The target is single-stranded DNA-binding protein from Photobacterium.

Target sequence: MQNLLSIDGDLITCRVMSVRVKQGTNGPFGSINVVTQRRKNNPEYSQNNLNVSKYIYCDEYYWVNISGAIAKKLVQNPQGLNSGDELIIKYEAGQYIKTGDQYPIITMQAKSILLHITKVELDCLKHNFPKQRNYSSKHNQVSQYANVPQKYNSPPTDRWSSQPA

Starting nanobody, numbered sequentially rather than by an antibody scheme: EVQLVESGGGLVQAGGSLRLSCAASGFTSRILLTTWYRQAPGKEREWVAAITYRGSTFYADSVKGRFTISRDNSKNTVYLQMNSLKPEDTAVYYCNVYELLPSGRLKNYWGQGTQVTVSS

All structures and effects on binding described here are computed predictions, not measurements.

The first mutant combines R30I, L33Y and L100I, and is predicted to impair binding. In the starting binder, R30 lies against target L125 and F129 and hydrogen-bonds to the backbone of N128 and N147. Binder L33 meets target I88, and binder L100 meets target L122, L125 and F129. The mutant cannot be placed reliably, so no single substitution can be blamed, and the starting design stays.

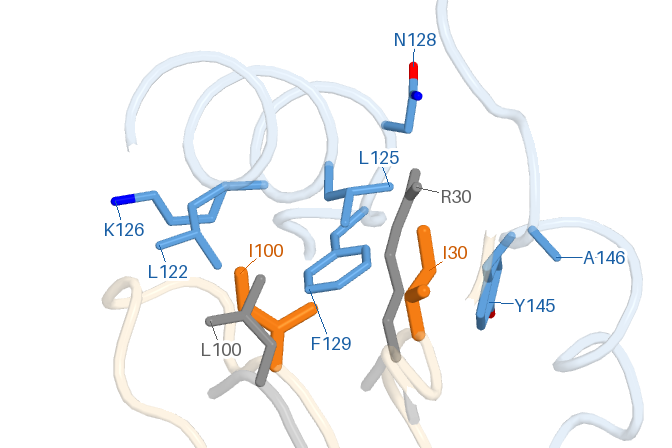
R30I and L100I near target L122, L125 and F129, with old side chains gray, new ones orange and target residues blue. Only one of the repeated predictions is pictured each time, with dashes for its possible hydrogen bonds; the text follows the consensus of the predictions, so the two can differ.

N108S, in CDR3, leaves predicted binding about the same. The asparagine only grazes target Q2, N3 and D8, and serine makes no lasting contact, so there seems little to lose. The substitution is not kept.

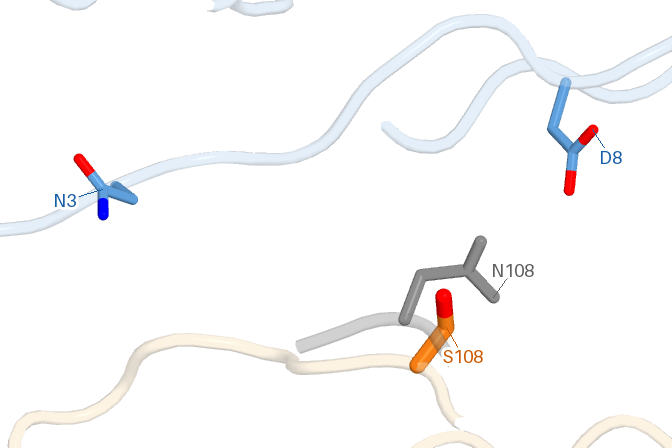
N108S beside target N3 and D8.

R30P, in CDR1, is predicted to improve binding. Proline gives up arginine's hydrogen bonds and its contact with target L125, but still rests on F129. Its ring restricts the backbone and may steady the loop, though the contacts alone do not explain the gain. This becomes the best design so far.

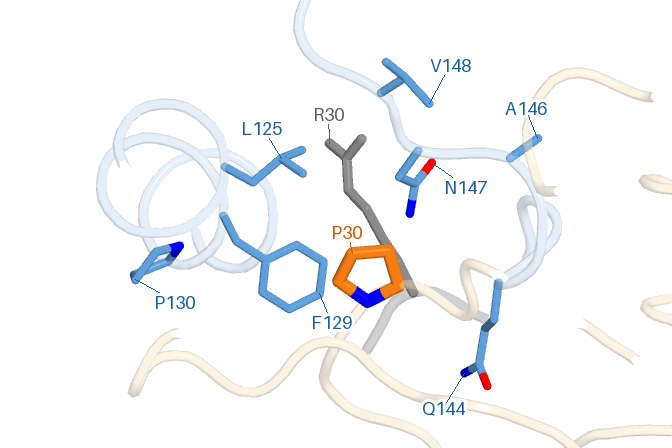
R30P with target L125, F129 and N147.

Adding T52N, S103N and N108S is expected to help. In CDR2, T52 hardly reaches target L114, whereas asparagine hydrogen-bonds to the L114 backbone and to D158, and binder R54 now also leans on D158. Binder position 103 skims target K126 either way, while S108 loses a backbone hydrogen bond to target N3. The amide at 52 is the likeliest source of the gain, but is not tested alone. All three are carried forward in the best design so far.

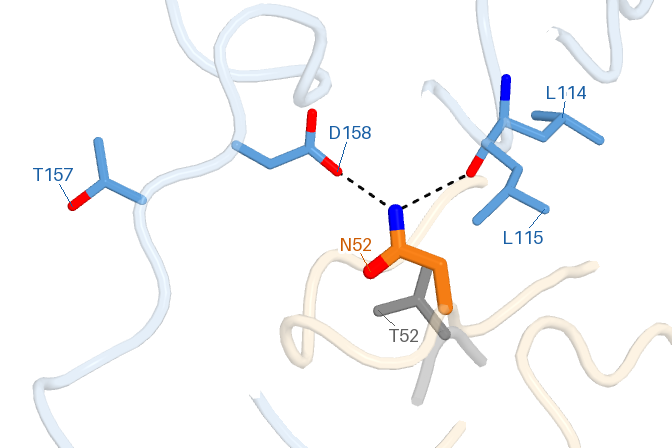
T52N with target L114 and D158.

With G55R, Y98G and R105F, the nanobody is much less likely to bind, by the model. Binder position 55 stays out of contact, and F105 gains a patch including target R15, V35 and Q37. However, G98 loses tyrosine's contact with target I88, and the binder's grip on target Y145 and L115 loosens. The new patch apparently cannot compensate, and the mutant is dropped.

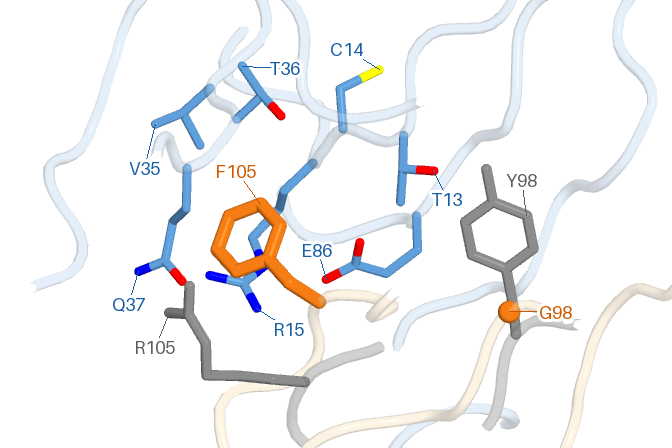
R105F and Y98G near target T13, R15 and Q37.

F58L, in CDR2, is expected to hurt. Leucine still touches target L114, but binder N52 loses its hydrogen bonds to L114 and D158, despite gains elsewhere. The larger, flat ring may hold this loop where those bonds can form, so F58 stays.

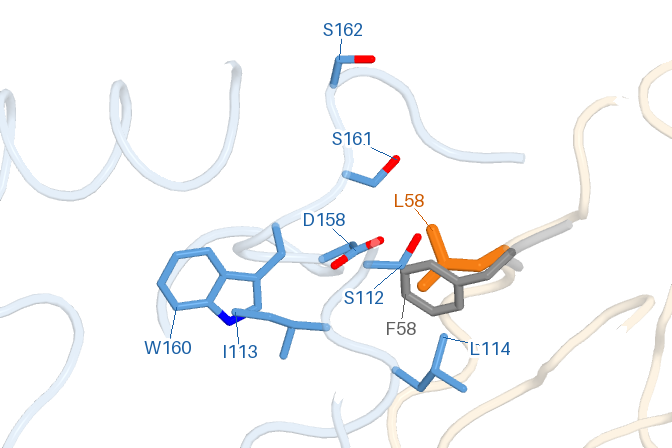
F58L beside target L114 and D158.

F27D, R54N and L100V together are predicted to impair binding. Binder position 27 keeps its hydrogen bond to target Q144, which needs only backbone. The short, neutral N54 loses arginine's salt bridge to target E121 and its contacts with V148, P156 and D158. V100 touches target F129 instead of L122 and L125. Either loss could matter, and none of the substitutions is kept.

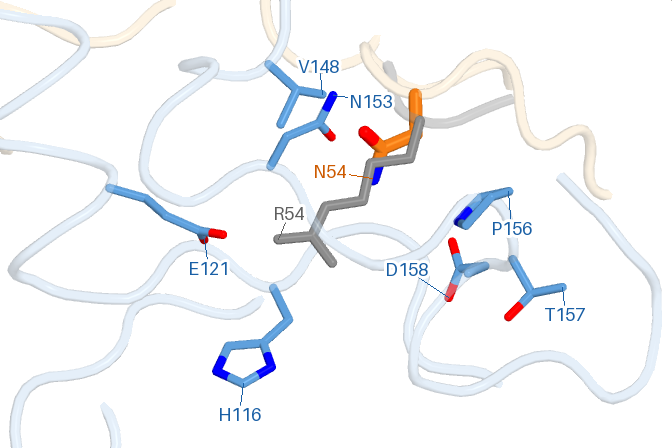
R54N with target E121, V148, P156 and D158.

G104P makes little predicted difference. Proline settles against target L122 and K126, which glycine only brushes. This part of CDR3 seems to tolerate a ring without profiting from it, and glycine is retained.

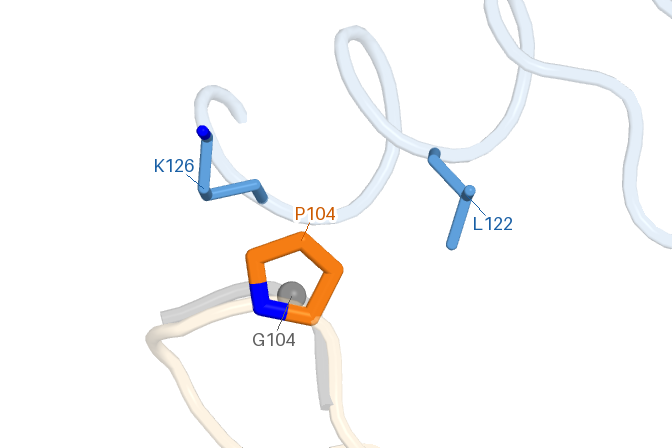
G104P beside target L122 and K126.

The mutant with L33Y, S56T and S108I is expected to hurt binding badly. In the best design so far, L33 sits against target I88 and L114, S56 hydrogen-bonds to target D158, and S108 is free. The mutant has no dependable placement and is discarded. As in the first mutant, tyrosine at 33 may be too bulky or polar for this greasy spot.

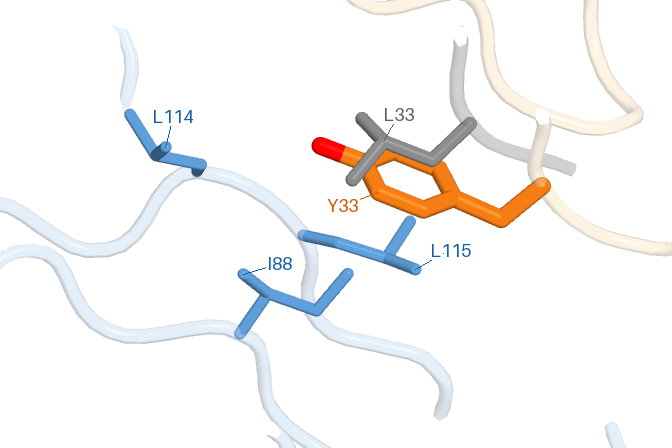
L33Y with target I88, L114 and L115.

R54N, L100N and S108Q are predicted to impair binding severely. No trustworthy complex emerges, so only the old contacts offer clues. The binder gives up the charge that pairs with target E121 and puts a polar amide where leucine meets target L122 and L125. Both changes plausibly cost something, and the mutant is set aside.

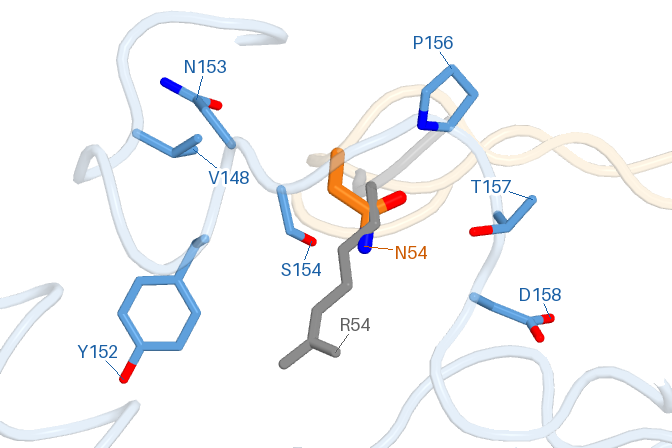
R54N near target V148, P156 and D158.

Combining Y53R, R54K and F58Y makes the nanobody less likely to bind, by the model. K54 preserves the salt bridge to target E121 but not arginine's other contacts. R53 trades target L115, A146 and V148 for L125. Y58 keeps target L114 and adds a hydrogen bond to the I113 backbone. The binder shifts and loses contacts at target Q144 and Y145, so keeping the salt bridge seems insufficient. The best design so far stands.

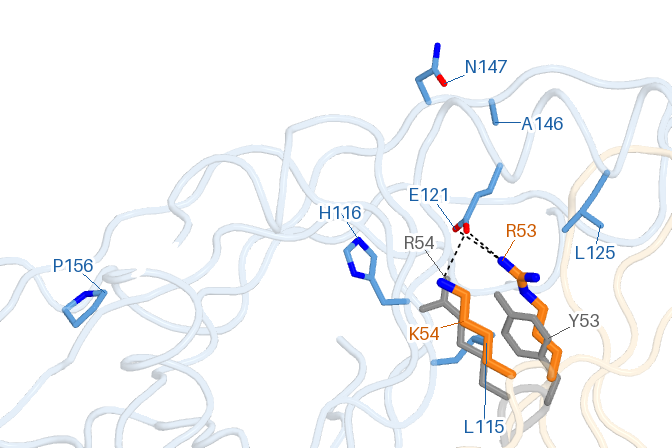
R54K and Y53R with target L115, E121 and L125.

N52H, Y53N and T57Q are expected to hurt greatly. H52 touches target D158 but lacks asparagine's hydrogen bonds. N53 leaves the nonpolar patch at target L115, A146 and V148 for Y145, while binder position 57 remains out of contact. Losing both polar and nonpolar anchors in CDR2 probably explains the drop, and nothing is carried forward.

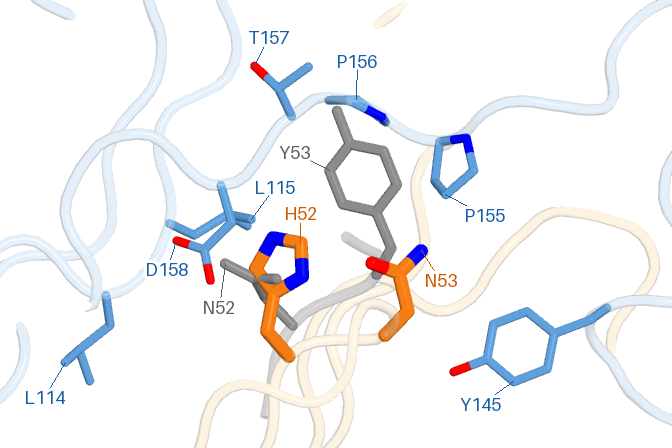
Y53N and N52H near target L114, L115, Y145 and D158.

For T28Y, I31H and L33W, the prediction is greatly impaired binding. Binder T28 has no steady partner, but I31 lies against target Q144 and Y145 and pairs its backbone with Q144 and A146. The mutant's position is too uncertain to read. Disturbing I31 or crowding position 33 with another aromatic ring could be responsible, and it is dropped.

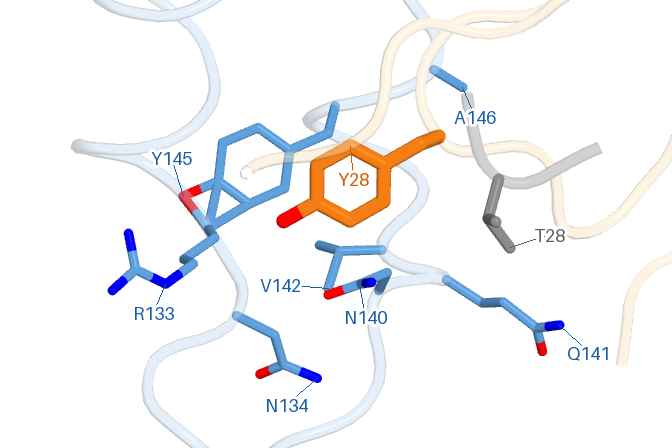
T28Y near target V142, Y145 and A146.

Y53K, G104A and S108L leave the nanobody far less likely to bind, by the model. A104 touches target K126 and L108 reaches target Q2, but K53 holds none of tyrosine's partners. The binder moves, losing contacts at target Q144 and Y145. A flexible, charged side chain probably suits the nonpolar patch poorly, and the mutant is not kept.

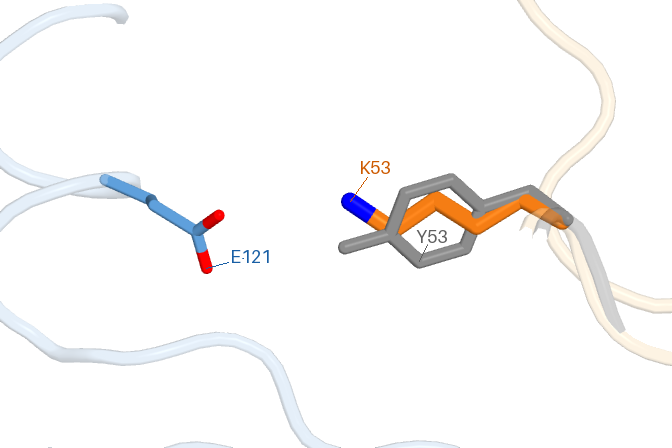
Y53K near target E121, with the old binder laid onto the new pose.

Y53W leaves predicted binding essentially unchanged. Tryptophan keeps target L115 and V148, gives up A146, and reaches E121 and L125. Another aromatic ring can apparently do tyrosine's job, but without clear benefit, so Y53 stays.

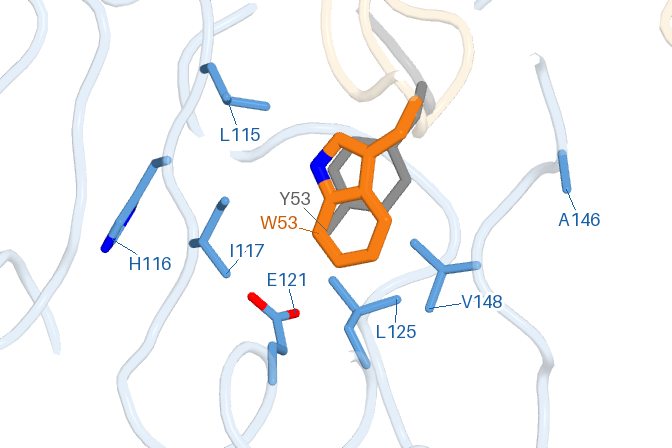
Y53W with target L115, E121, L125 and V148.

G26D, L33M and N52V are predicted to impair binding sharply. D26 gains a backbone hydrogen bond to target Q144, and M33 keeps target I88 and L114. V52 touches target L115, but its side chain cannot replace asparagine's hydrogen bonds, and binder R54 loses target D158. This again points to position 52, without isolating it, and the mutant is discarded.

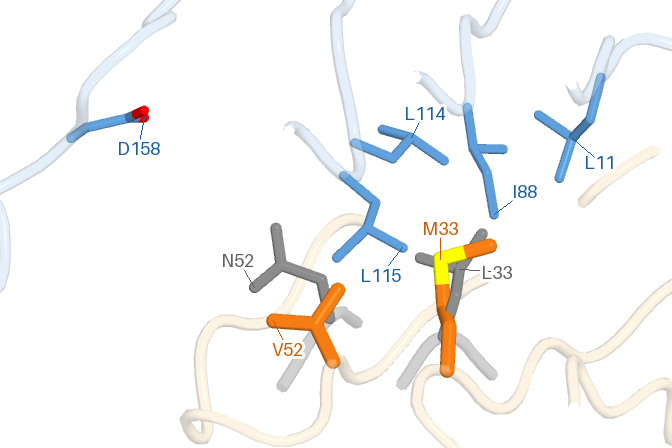
L33M and N52V with target I88, L114, L115 and D158.

The best design overall carries R30P, T52N, S103N and N108S. It is predicted to bind far better than the start, with moderate confidence in the modelled interface.

Final sequence: EVQLVESGGGLVQAGGSLRLSCAASGFTSPILLTTWYRQAPGKEREWVAAINYRGSTFYADSVKGRFTISRDNSKNTVYLQMNSLKPEDTAVYYCNVYELLPNGRLKSYWGQGTQVTVSS

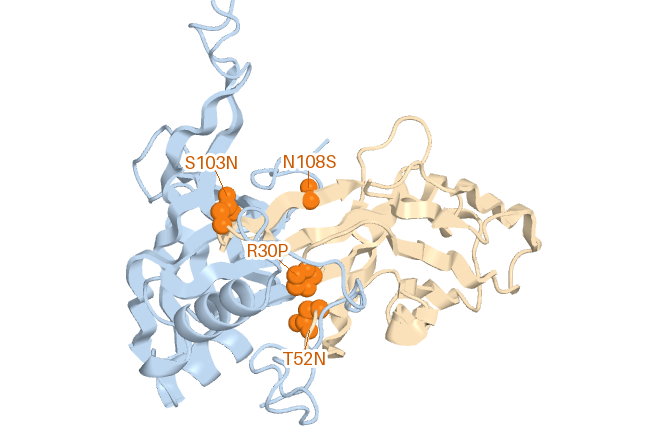
The final complex, with the target pale blue, the binder pale orange and side chains that differ from the start as orange spheres.

The predictions favor a binder that covers the target's nonpolar strand residues I88, L114 and L115, using L32, L33, W47, F58, Y98 and L106. They also favor an aromatic ring at binder position 53, against target L115 and V148, and leucine at 100, against the helix residues L122 and L125. In CDR1, proline at 30 sits by target F129, while I31 and nearby framework residues hold the target's Q144–A146 loop. The preferred polar partners are binder N52 for the target's L114 backbone and D158, S56 for D158, and R54 for E121.

The predictions argue against shrinking F58 to leucine. More tentatively, since these substitutions come only in combinations, they disfavor aromatic rings at 33, charged or small polar residues at 53, glycine at 98, and replacing N52, R54 or L100. Extra contacts around binder positions 104 to 108 bring no evident gain.